Designing a helical binder for a LysM domain-containing protein

A site that mixes oily and charged side chains poses a chemical problem: a binder must cover nonpolar surface without stranding charges away from water. This site, formed by helices, strands and loops, belongs to a LysM peptidoglycan-binding domain-containing protein from a SAR86 cluster bacterium.

Target sequence: MKNLYIFFSILLFSSSCSMIEESIDSLYKEGRSSEYIVKENDTLWSIAIKNNTTPQKIAIRNSLKKPYVIFPGQVLLLSNLNRVNINQTIEPEWSLPTSSSIKRDKEGKFWLIFNGDLGDSVYAVEEGKVVLSGSVLPGYGNFIMIDHGNDYLSLYAHCDELFIKKGDLVSKNQLIASIGSSETNIPKLKFQIRKDGIPINIDNIKF

The starting binder, with two helices and 76 residues: NEEEEEEEEELEEEMEDFEEMLRVLKELYNIAEEELEETDDEEYAKELEKIMIDLENAMFKVIFMLRKIEKALEAM

All structures and outcomes here are computer predictions, not laboratory measurements. Each candidate is made from the current lead and compared with it.

Is I63V better, worse or equivalent? Equivalent, by prediction, so the starting design stays. On the binder's second helix, Ile63 rests against target Leu132, Leu137 and Met145. The shorter valine reaches only Met145, at no evident cost.

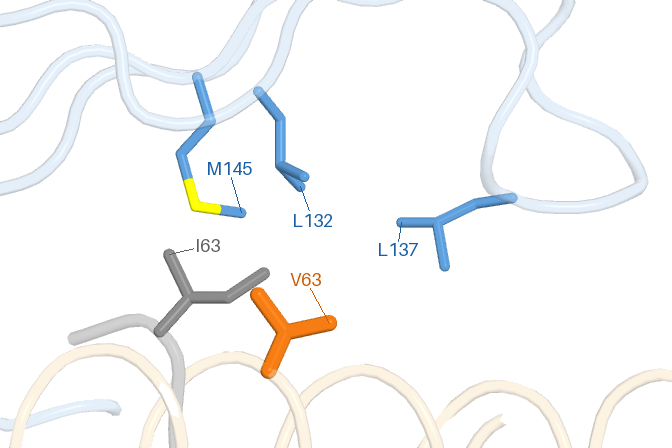
I63V beside target Leu132, Leu137 and Met145, with the old side chain gray, the new one orange and target residues blue. Throughout, dashed lines are the polar contacts of just the one model drawn; the description keeps to bonds found in a majority of the models.

Does N57E improve recognition of the target? Yes, predicted recognition improves, and this becomes the current lead. Asn57, on the second helix, has no lasting partner, whereas glutamate forms a salt bridge with target Arg194. The pose adjusts too, but this charge pairing is the likely source of the gain.

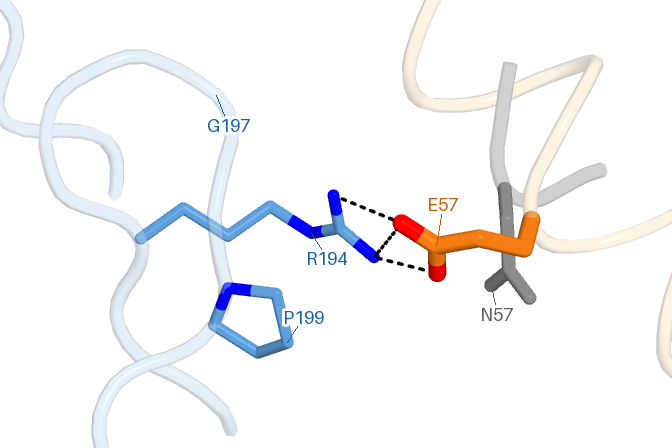
N57E with target Arg194, Gly197 and Pro199.

What would you expect D17V and K68E to do to binding? Probably weaken it, so neither is kept. First-helix position 17 makes no regular contact either way. On the second helix, Lys68 pairs with target Asp151; glutamate meets target Trp45 and Thr54 but brings negative charge near that aspartate. Repulsion is a plausible cause, though it is not tested alone.

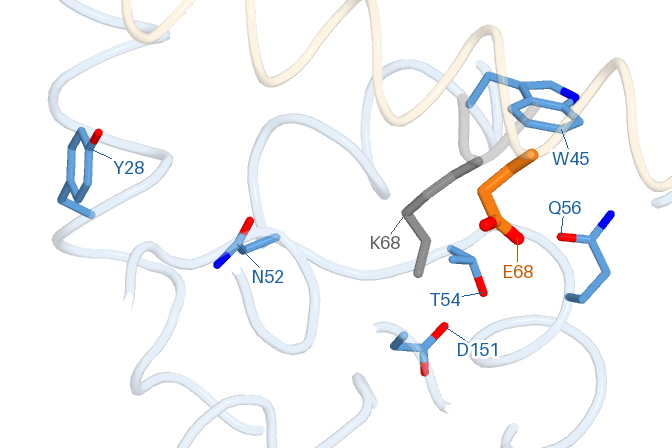
K68E with target Trp45, Thr54 and Asp151.

What is the likely effect of I31L and E74K? Likely a loss in binding, and both are dropped. First-helix Ile31 touches target Ile6, which leucine does not hold. Near the binder's end, Glu74 forms a salt bridge with target Lys129, where lysine sets two positive charges together. Either change could be responsible.

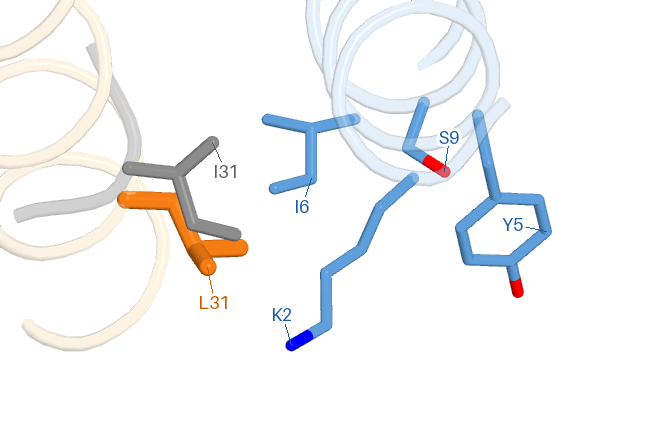
I31L with target Tyr5, Ile6 and Ser9.

After E56W and K71N, does the binder hold more or less avidly? Less avidly, the prediction suggests, so the current lead stands. Both sit on the second helix. Tryptophan keeps Glu56's contact with target Tyr140 but loses its hydrogen bond. Neutral Asn71 trades lysine's salt bridges with target Asp147 and Asp151 for a hydrogen bond to Asp147, which may suit this acidic patch less well.

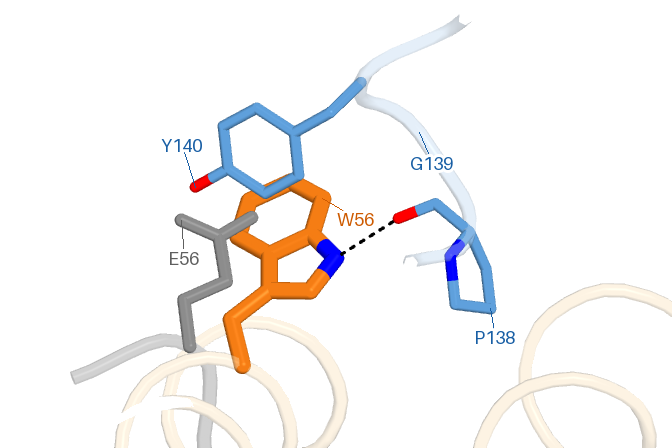
E56W with target Pro138, Gly139 and Tyr140.

How would you characterise the outcome of E14D and E56V? Predicted binding is about unchanged, and neither is adopted. First-helix position 14 only grazes the target, at Gln56 before and Leu27 after. Binder Val56 still lies against target Tyr140 without the hydrogen bond, suggesting that bond is dispensable.

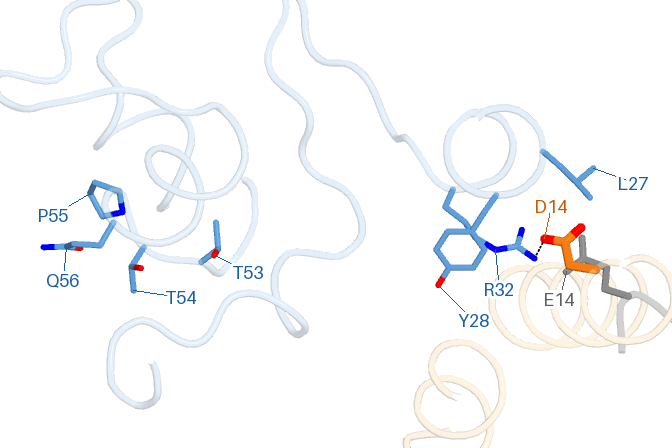
E14D with target Leu27, Tyr28 and Gln56.

Is K61N better, worse or equivalent? Computed to be equivalent, leaving the current lead in place. Midway along the second helix, Lys61 forms a salt bridge with target Asp25, while asparagine only brushes target Ile24, Arg194 and Gly197. That bridge appears to contribute little, perhaps because water competes for both charges.

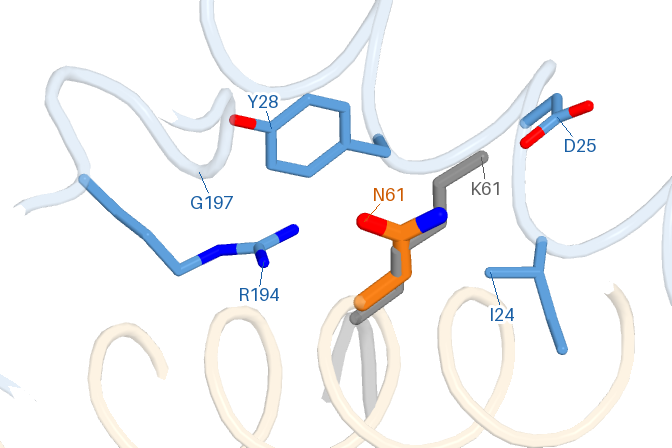
K61N with target Ile24, Asp25 and Arg194.

Do M59Q and F60L improve recognition? Yes, predicted recognition improves greatly, and both are carried forward. On the second helix, Gln59 keeps methionine's contact with target Leu137 and adds a hydrogen bond to the backbone of target Pro138. Leu60 retains phenylalanine's contacts with target Trp111, Tyr140, Leu155 and Arg194, giving up Leu137 and Met145. As the binder resettles, its Tyr29 and Glu56 reach target Gly139, and Glu56's hydrogen bond to Tyr140 gives way to one involving backbone. A closer fit against this loop may explain the gain, but the credit cannot be divided.

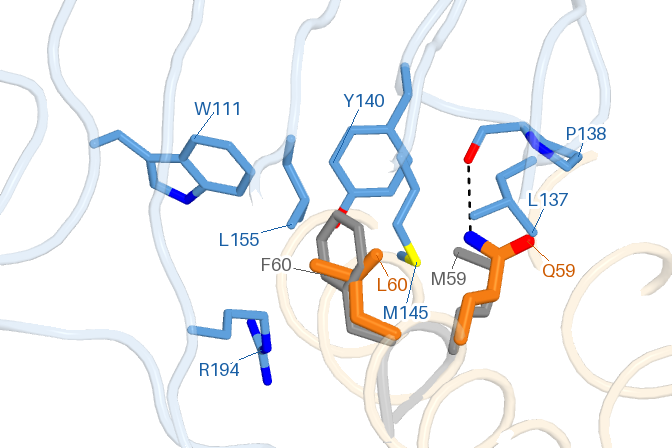
F60L and M59Q with target Trp111, Leu137, Pro138, Tyr140 and Leu155.

What would you expect of A32V and F64Q? Probably much weaker binding, so both are discarded. First-helix Ala32 has no regular partner, and valine just skims target Leu137. On the second helix, Phe64 lies against target Asp151, Asp196 and Gly197; glutamine holds none of them, and the binder takes a different pose. The broad, flat ring may act as an anchor.

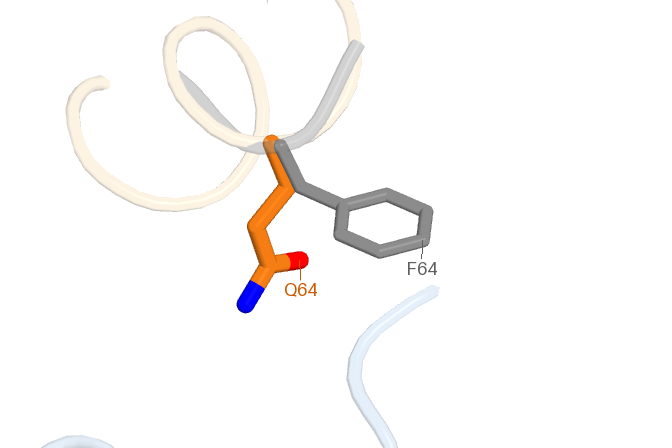
F64Q, with the old binder overlaid on the new pose and no target residue near enough to draw.

What is the likely effect of Y44I and F64Y? Likely a gain in binding, giving a new current lead. Early in the second helix, Ile44 meets nonpolar target Ile10, where tyrosine had no lasting contact. Tyr64 preserves the ring's contacts, adds target Tyr28 and hydrogen bonds to target Asp151, presumably through its hydroxyl. Either change may help, even as binder Lys71 loses its bridge to Asp151.

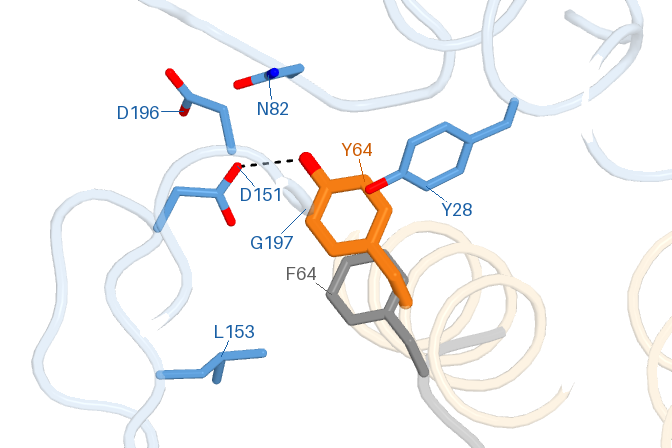
F64Y with target Tyr28, Asp151, Asp196 and Gly197.

After E35R and M76L, is binding more or less avid? Apparently neither in the prediction, and the current lead stays. First-helix Glu35 scarcely meets target Ile6, arginine finds no lasting partner, and terminal position 76 has none in either form. Both seem peripheral.

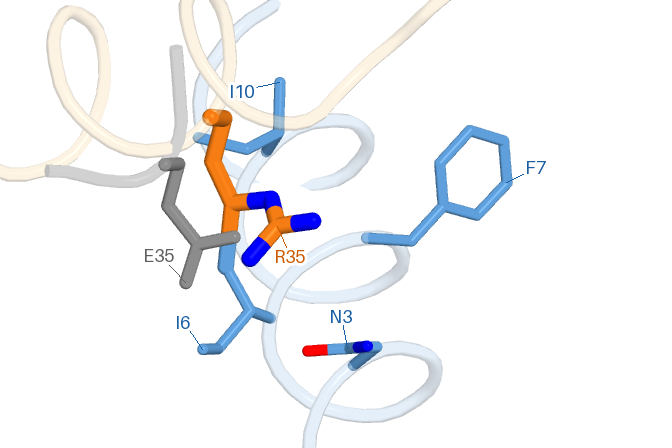
E35R with target Asn3, Ile6 and Phe7.

How would you characterise L28F and K68R? Modelled binding is essentially unchanged, so neither is retained. First-helix Phe28 keeps leucine's contact with target Phe13 and adds Ile20. Binder Arg68 exchanges lysine's bridge to target Asp151 for a hydrogen bond to target Asn52. The new contacts bring no net benefit.

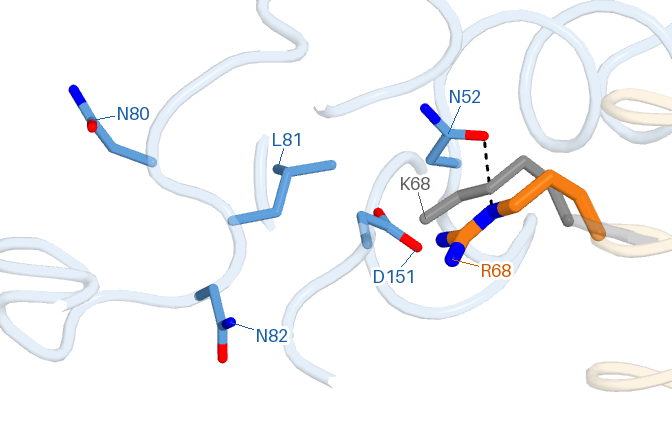
K68R with target Asn52, Asn82 and Asp151.

Is the combination of L55I and Y64Q better, worse or equivalent? Far worse, by prediction, and it is set aside. Second-helix Leu55 nestles against target Phe13 and Cys17, contacts that the differently branched isoleucine loses. Binder Gln64 loses all of tyrosine's contacts, including the hydrogen bond. A second large loss with glutamine here points to the ring's importance, although each involves another change.

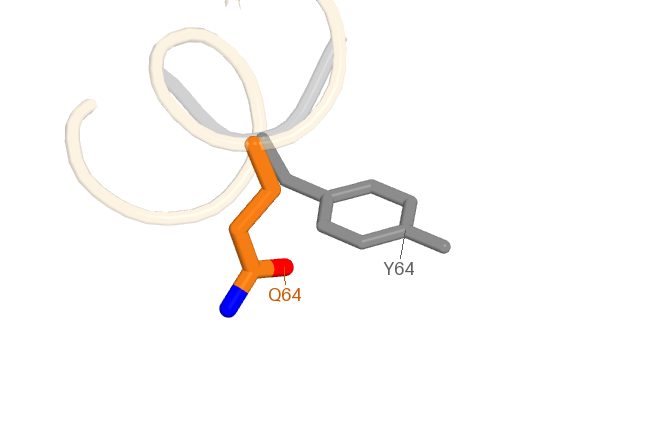
Y64Q, with the old binder superimposed on the new pose and no target residue within drawing range.

Do E3A and E14A improve recognition? No, predicted recognition is about the same, and the current lead remains. Neither first-helix position engages the target consistently as glutamate or alanine, so these charges seem incidental.

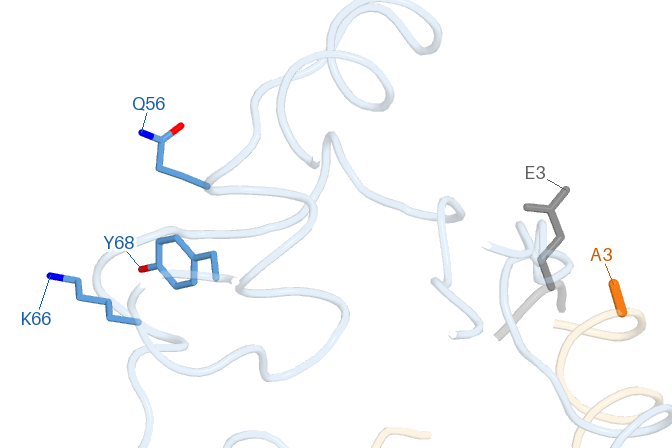
E3A with target Gln56, Lys66 and Tyr68.

What would you expect L60I and K68L to do? Probably little, so neither is taken up. Binder Ile60 gives up target Trp111, gains Phe143 and Met145, and keeps Tyr140, Leu155 and Arg194, apparently fitting the same largely nonpolar pocket. Binder Leu68 replaces the bridge to target Asp151 with a contact to target Ile49, again suggesting that bridge is optional.

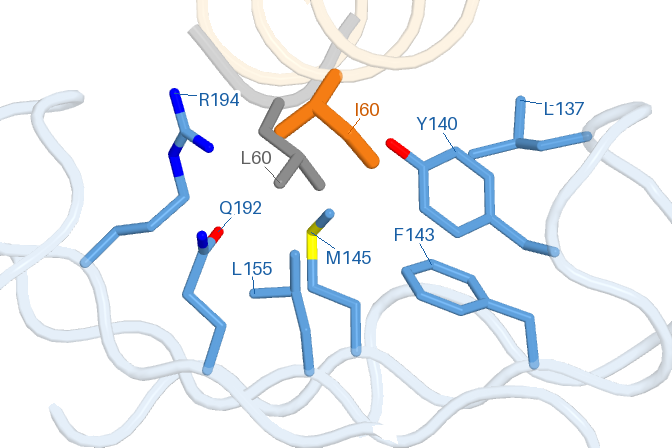
L60I with target Tyr140, Phe143, Met145 and Leu155.

What is the likely effect of F18K and L60F? Likely a large loss in binding, and both are rejected. First-helix Phe18 covers target Leu27, a nonpolar contact that charged lysine abandons. Binder Phe60 touches more of the pocket than leucine, adding target Leu137, Phe143 and Met145, but binder Glu56 loses its contact with target Gly139 and the backbone hydrogen bond with Tyr140. The bulkier ring may disturb the fit against that loop, though F18K could also account for the loss.

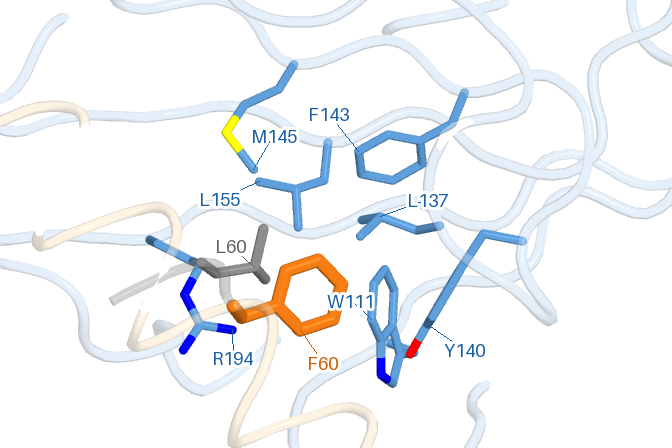
L60F with target Trp111, Leu137, Tyr140, Phe143 and Met145.

The best design carries Y44I, N57E, M59Q, F60L and F64Y. It is predicted to bind far better than the starting design, with a confidently modelled interface.

Final sequence: NEEEEEEEEELEEEMEDFEEMLRVLKELYNIAEEELEETDDEEIAKELEKIMIDLEEAQLKVIYMLRKIEKALEAM

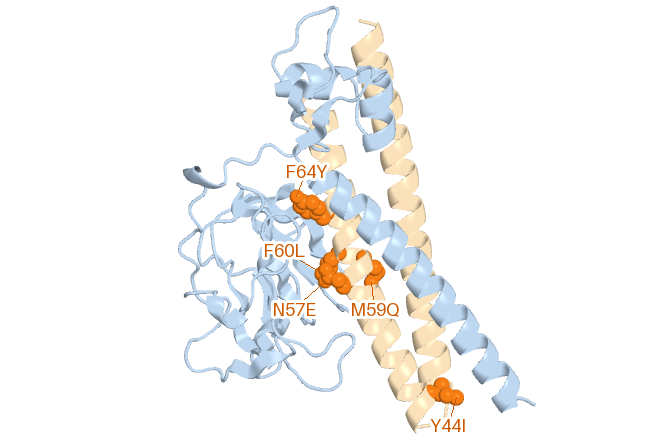
The final complex, with the target pale blue, the binder pale orange and side chains that differ from the start as orange spheres.

The predictions favor an interface centered on the binder's second helix: an acid at 57 facing target Arg194, glutamine at 59 bonding to the backbone of target Pro138, leucine or isoleucine at 60 in the pocket by target Tyr140 and Leu155, and an aromatic ring at 64, possibly best as tyrosine, beside target Asp151. They also favor nonpolar side chains against the target's helices, such as binder Phe18, Ile44 and Leu55, and a positive charge at 71 near target Asp147.

They argue against glutamine at 64, a return to phenylalanine at 60, and like charges at 68 or 74 facing target Asp151 or Lys129. Apart from the acid at 57, these preferences rest on paired changes and remain inferences.